# Nanobody mutations against a Capnocytophaga heat-inducible protein

A loop leucine, contacted by both the framework and the binding loops (CDRs) of the starting nanobody, was the most distinctive residue of this site on the Capnocytophaga heat-inducible protein. All structures and mutation effects were computed, and none was measured experimentally.

Target sequence: MKKIKFMMLLSVAIGLGSCSTSTQAVYWVNSSQVESSAGAGKMQCLQVYKGDNLSKAQWEAFCAPIEGFTFEEGYFKKIEVSEKPLKDVSAGAPNIAYTLVREIEKVKDSRFDLQGEWKLVSMGEMVITPEAQPTLKLNISEMKVNGSDSCNTFMGSIKTLTDKELVFGDLASTLMLCVEKMEVADAFGMAMQKVRQYQLKGDQLLLTDKQGGVLLTFAKK

Starting nanobody: QVQLQESGGGLVQAGGSLRLSCAASGTTISTYALGWYRQAPGKEREFVATISRGGSTIYADSVKGRFTISRDNAKNTVYLQMNSLKPEDTAVYYCAVASRFGMRVKYWGQGTQVTVSS

Numbering is sequential along each chain; residues named here from Asp149 upward are the target's, and lower numbers are the binder's. The leucine, Leu175, lay against the binder's Tyr37, Thr50 and Ala98. CDR2 hydrogen-bonded to target Asp170, while CDR3 reached the helical stretch from Met182 to Gln193.

1. F101G removed a CDR3 ring that lay against target Phe154, Leu171, Gly189 and Met192. Predicted affinity rose, and the mutation was kept. Gly101 only grazed the helix, but the backbone of binder Arg100 gained a hydrogen bond to Gln193. Binder Met103 now reached Phe154 and Gly189, suggesting that losing the ring let CDR3 settle differently.

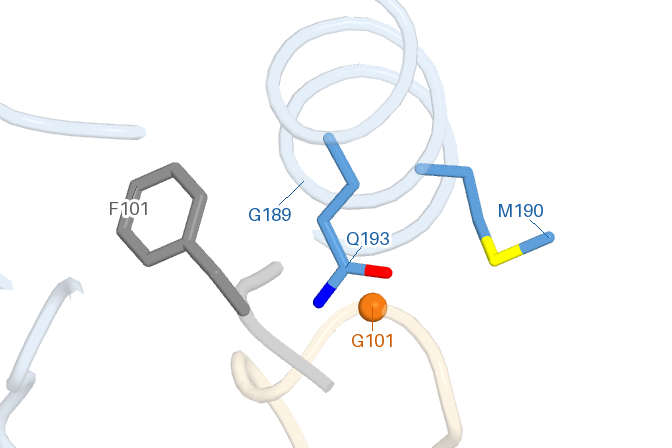
F101G near Gly189, Met190 and Gln193, with the old binder overlaid on the new pose (old side chain gray, new orange, target residues blue). Here and below, any dashes link polar atoms that lie close in one sampled model; the text goes by what most predictions agree on, which may be fewer bonds.

2. G102K/M103F replaced a CDR3 glycine that skimmed Ser173 and Leu175, and the methionine against Phe154 and Gly189. The predicted effect was neutral, and the pair was dropped. Lys102 formed a salt bridge with Asp186, and Phe103 met Asp149, Asn152, Phe154 and Ser173. Losing the bond from Arg100 to Gln193 may have offset these gains.

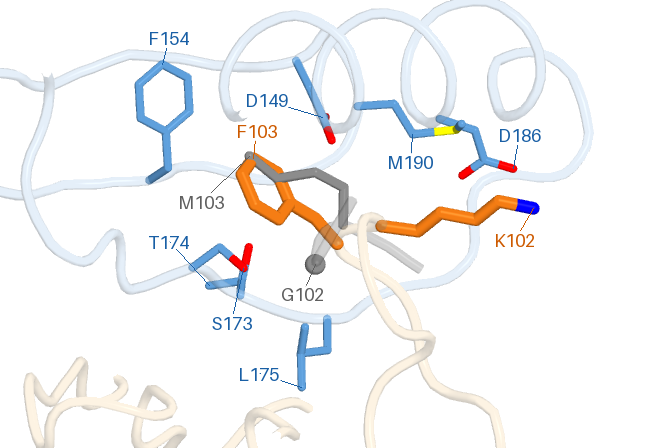
G102K/M103F with target Asp149, Phe154, Ser173 and Asp186.

3. G101M put a long side chain where glycine had brushed Gly189, Met190 and Gln193. The candidate scored far below the best design so far and could not be placed reliably. With both methionine and phenylalanine inferior to glycine, this position probably needed minimal bulk or a flexible backbone.

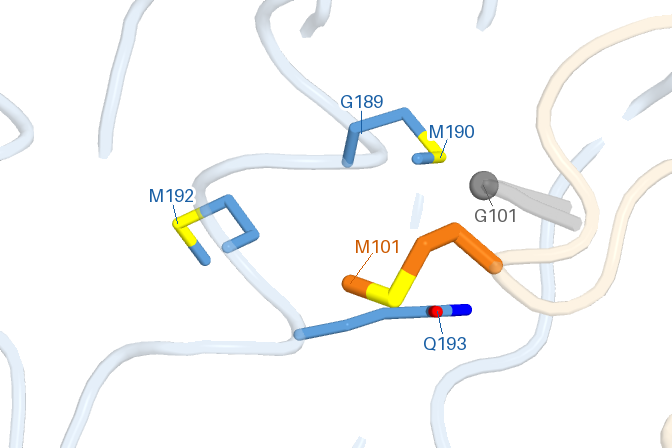
G101M overlaid on the earlier pose, beside target Gly189, Met190 and Gln193.

4. A98G/M103F changed the CDR3 alanine resting on Leu175 and the methionine against Phe154 and Gly189. The predicted effect was positive, and both mutations were carried forward. Phe103 contacted Asp149, Asn152, Phe154, Leu171 and Ser173. Binder Ala33 and Val105 closed around Leu175, with Val105 adding a backbone-to-backbone hydrogen bond. Removing a methyl group may have let Leu175 seat better, though this comparison alone could not divide the credit.

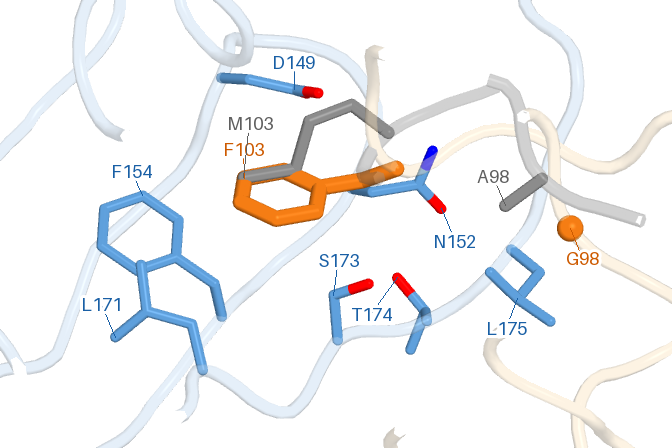
A98G/M103F with target Asn152, Phe154, Leu171 and Leu175.

5. G54N/G98S enlarged a CDR2 glycine whose backbone bonded to Asp170, and the glycine beside Leu175. Predicted affinity fell sharply, with no dependable pose. Either side chain could have crowded a close approach to the target.

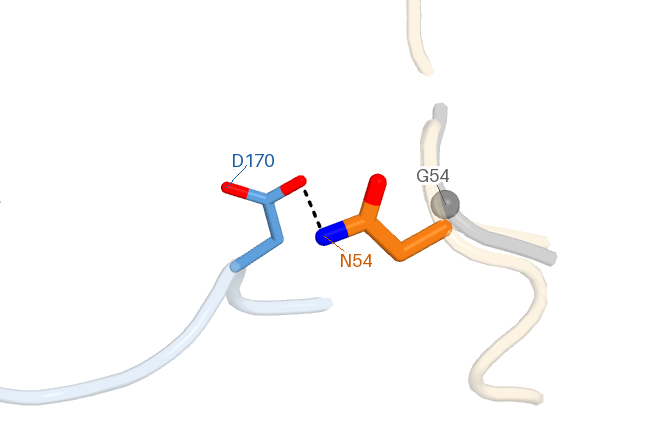
G54N beside target Asp170.

6. K106L replaced a CDR3 lysine that had no lasting target contact. It was predicted to diminish binding greatly. Leu106 made no stable contact either, and a backbone hydrogen bond from binder Gly101 to Gln193 disappeared. The contacts did not explain so large a drop, although a change in loop shape was possible.

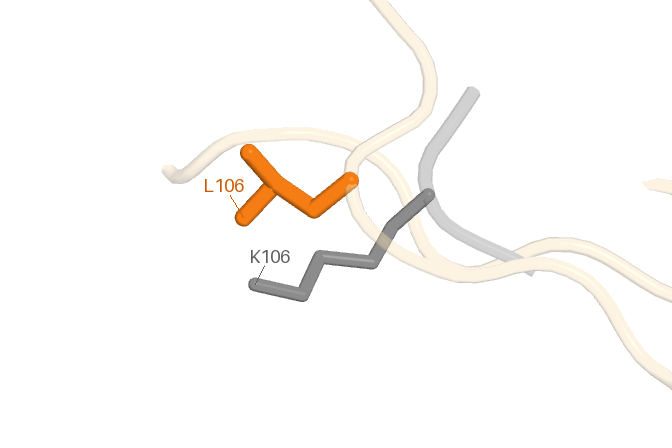
K106L, with no target residue near enough to draw.

7. S56Y/V105F put aromatic rings in place of a CDR2 serine bonded to Asp170 and the valine holding Leu175. The predicted effect was strongly negative. No credible complex emerged, perhaps because one or both rings were too large for these positions.

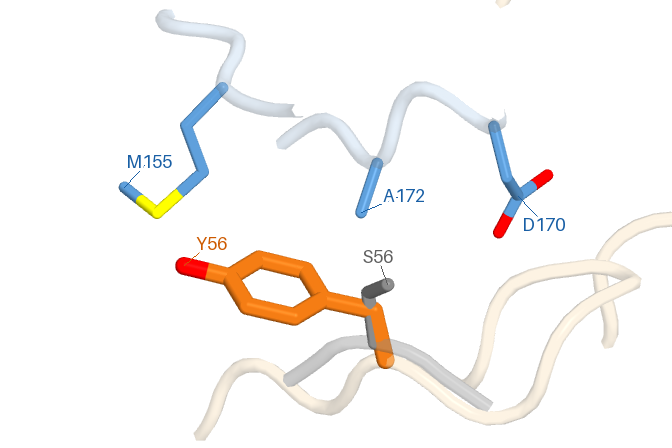
S56Y with target Met155, Asp170 and Ala172.

8. I58Y/F103Y altered the CDR2 isoleucine lying across Met155, Ala172 and Ser173, and the ring against Phe154 and Leu171. This candidate scored far below the best design so far, and its placement was uncertain. Extra bulk or a buried hydroxyl at either position might have been responsible.

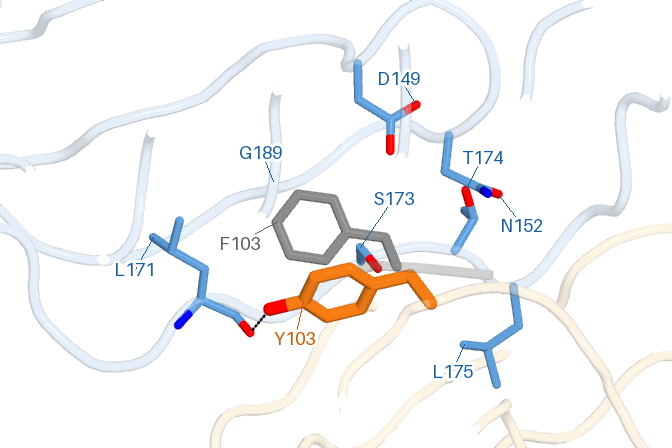
F103Y with target Asp149, Asn152, Leu171 and Ser173.

9. T50N changed a CDR2 threonine that hydrogen-bonded to the Ser173 backbone and nestled against Ser173, Thr174 and Leu175. Predicted affinity fell steeply, leaving no trustworthy pose. Threonine offers a hydroxyl and a methyl close to the backbone, a combination the longer amide probably could not reproduce.

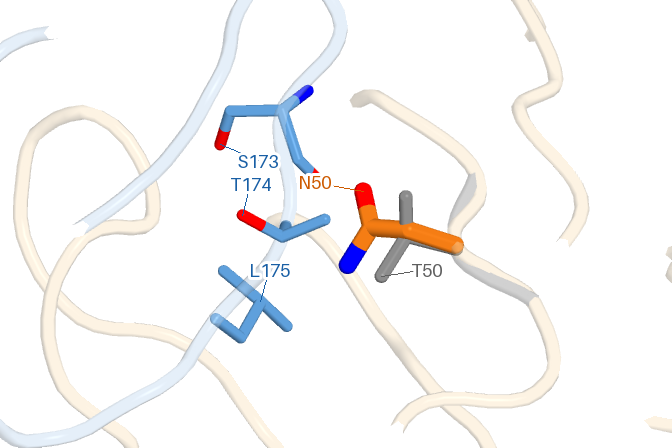
T50N overlaid on the earlier pose, beside target Ser173, Thr174 and Leu175.

10. T50N/R104K combined that mutation with replacement of a CDR3 arginine that touched Met182 and formed a salt bridge with Asp186. The predicted effect was again strongly negative, and the pose was unresolved. Since T50N alone had done similar damage, little could be learned about the lysine.

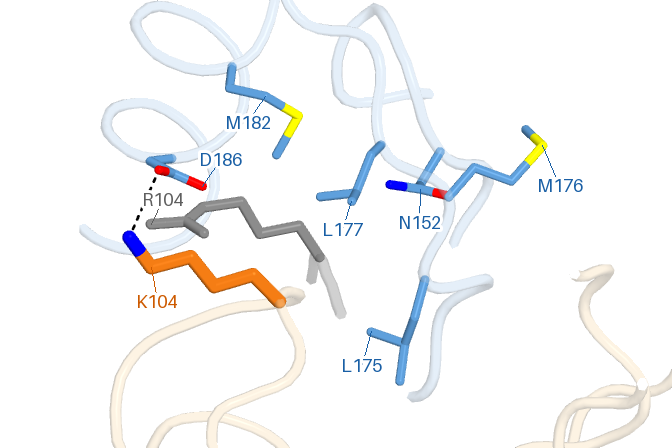
R104K with target Asn152, Leu177, Met182 and Asp186.

11. F103Y/V105R added a hydroxyl to the ring against Phe154 and replaced the valine on Leu175 with a charged residue. The pair was predicted to diminish binding severely. Tyr103 only brushed the target, Arg105 merely grazed Leu177, and the backbone bonds to Asn152 and Leu175 vanished, as did that from binder Gly54 to Asp170. Larger, more polar groups apparently suited at least one position poorly.

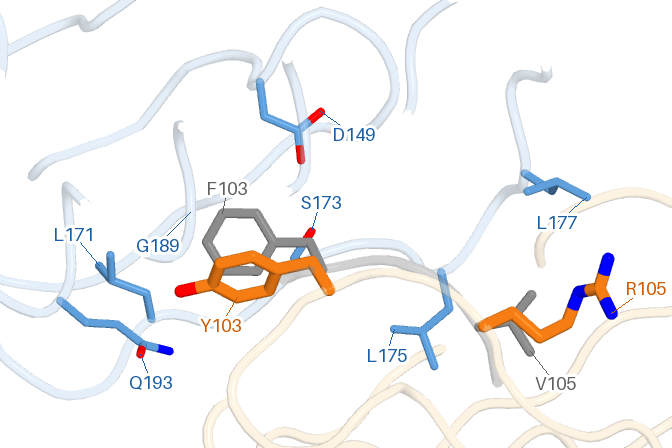
F103Y/V105R with target Leu171, Ser173, Leu175 and Leu177.

12. S56G/V105M removed the hydroxyl bonded to Asp170 and lengthened the side chain on Leu175. A large fall in predicted affinity followed, without a reliable pose. Either the missing hydroxyl or the loss of valine's compact shape could have mattered.

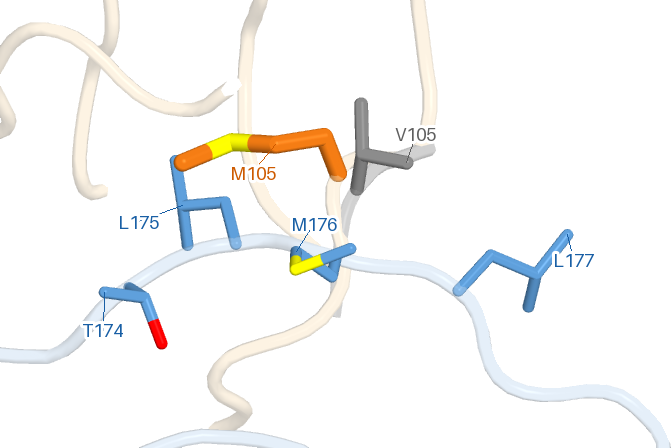
V105M overlaid on the earlier pose, along target Thr174 to Leu177.

13. F103L exchanged the ring contacting Asp149, Asn152, Phe154, Leu171 and Ser173 for a branched aliphatic group. It scored far below the best design so far and had no well-defined placement. Hydrophobicity alone seemed insufficient: leucine may have lacked the reach of phenylalanine or the original methionine.

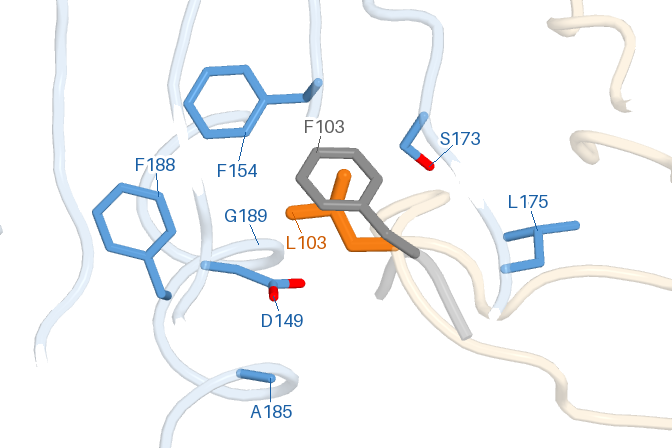
F103L with target Asp149, Phe154, Ser173 and Gly189.

14. G102K added a positive charge at a glycine that by now had no persistent target contact. It was predicted to boost binding and was kept. Lys102 lay against Met190 and joined binder Arg104 in salt-bridging Asp186, a likely source of the gain. This design differed from candidate 2 only by A98G, so Gly98 also appeared to help in this setting.

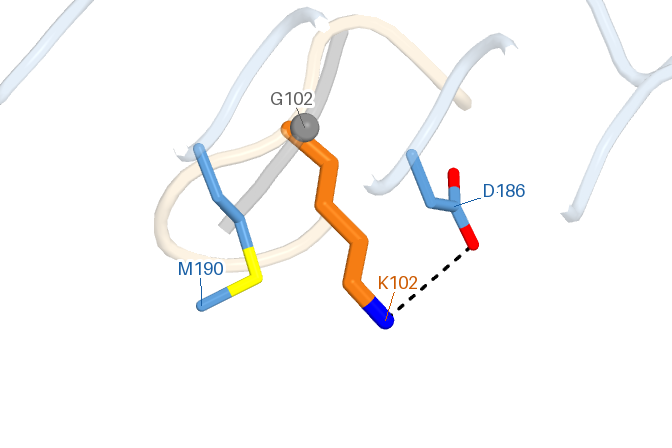
G102K beside target Asp186 and Met190.

15. S56D/F103L replaced the serine bonded to Asp170 through both backbone and side chain, and the ring against Phe154 and Leu171. Predicted affinity fell. Leu103 kept most of the ring's neighbors but not Leu171. Binder positions 52 and 56 lost their hydrogen bonds to Asp170, plausibly through repulsion between the aspartates, and a new salt bridge from binder Arg53 to Asp170 did not compensate.

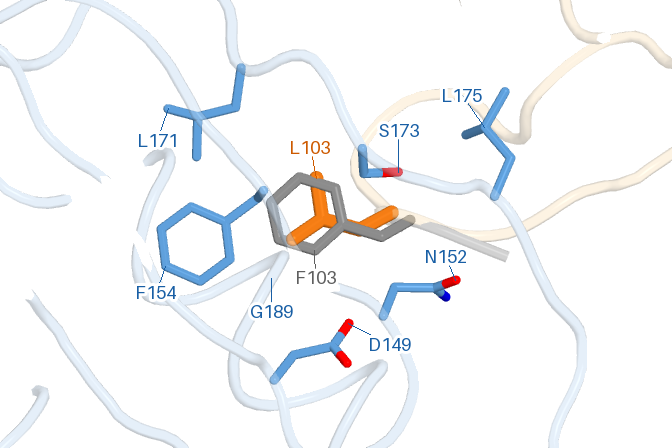
F103L with target Asn152, Phe154, Leu171 and Ser173.

16. G98S/F103Q made polar substitutions at the glycine beside Leu175 and the ring against Phe154, Leu171 and Gly189. The predicted effect was strongly negative. Ser98 touched Leu175 and Gln103 hydrogen-bonded to Ser173, but the ring's packing was gone, as were the contacts of binder Gly101 and Lys102 with Met190. A new polar bond was probably poor payment for those losses.

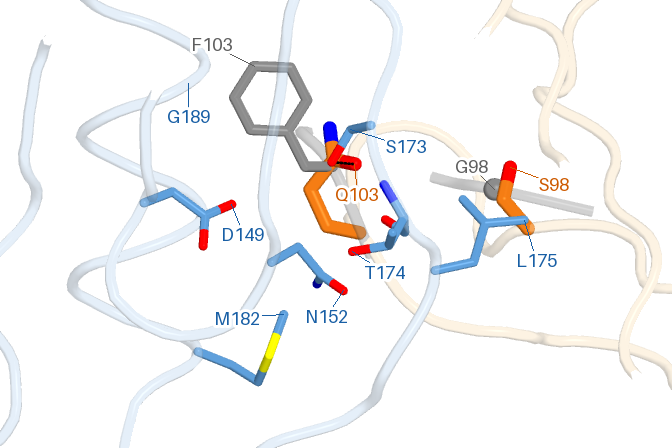
G98S/F103Q with target Asn152, Ser173 and Leu175.

17. F103G/R104K removed the same ring entirely and swapped the arginine on Met182 and Asp186 for lysine. Predicted affinity fell heavily, and no convincing pose remained. An empty space beside Phe154 was a plausible cause, although neither mutation was tested alone.

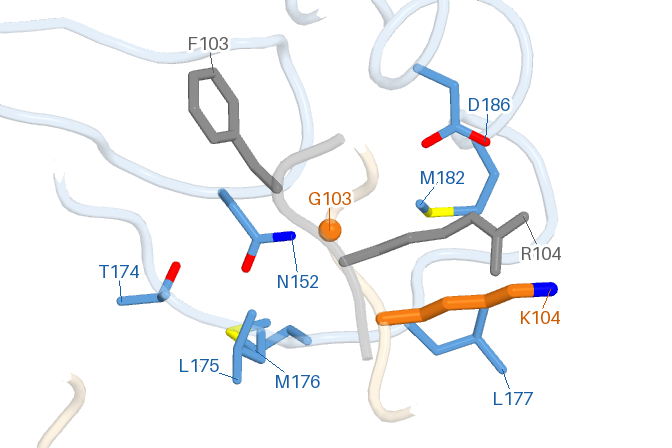
F103G/R104K with target Asn152, Leu175, Met182 and Asp186.

18. S52T/I58L made conservative changes to a CDR2 serine bonded to Asp170 and the isoleucine on Met155, Ala172 and Ser173. The candidate scored below the best design so far. Leu58 kept the same partners, whereas Thr52 touched Asp170 without hydrogen-bonding to it. That lost bond was a likely contributor, though the leucine's shape may also have mattered.

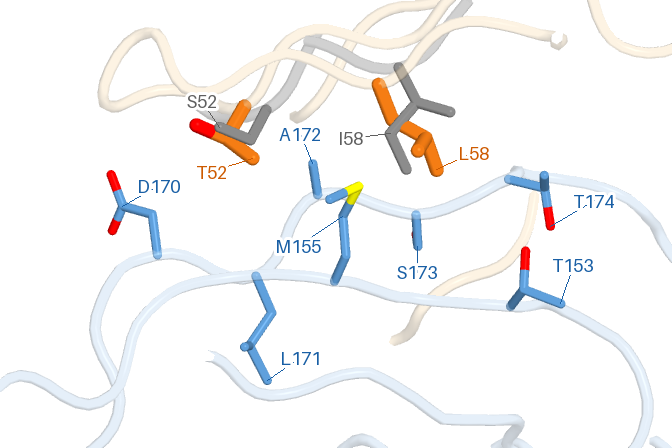
S52T/I58L with target Met155, Asp170, Ala172 and Ser173.

The best design overall was candidate 14, carrying A98G/F101G/G102K/M103F. It scored far above the starting nanobody, and its interface was predicted with moderate confidence.

Final sequence: QVQLQESGGGLVQAGGSLRLSCAASGTTISTYALGWYRQAPGKEREFVATISRGGSTIYADSVKGRFTISRDNAKNTVYLQMNSLKPEDTAVYYCAVGSRGKFRVKYWGQGTQVTVSS

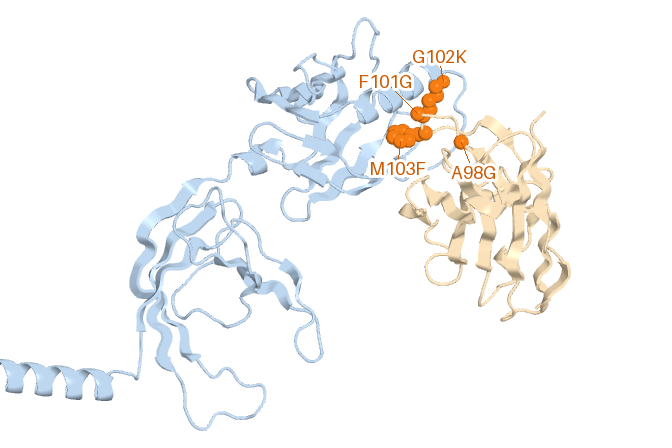
The final complex, with the target pale blue, the binder pale orange and the mutated side chains as orange spheres.

For this target, the predictions favored enclosing Leu175 with the binder's Ala33, Tyr37, Thr50 and Val105, with glycine at 98 apparently leaving room. Target Asp170 was best served by hydrogen bonds from small, neutral Ser52, Gly54 and Ser56, while binder Ile58 covered Met155 and Ala172. In CDR3, the preferred arrangement was glycine at 101 against the helix, phenylalanine at 103 against Phe154 and Leu171, and positive Lys102 and Arg104 at Asp186.

The predictions argued against bulk at 101, asparagine at 50 and leucine at 103 or 106, even though Lys106 made no lasting contact. Polar residues at 103, larger residues at 105 and changes to the residues bonding Asp170 were also disfavored, but that evidence came only from paired mutations.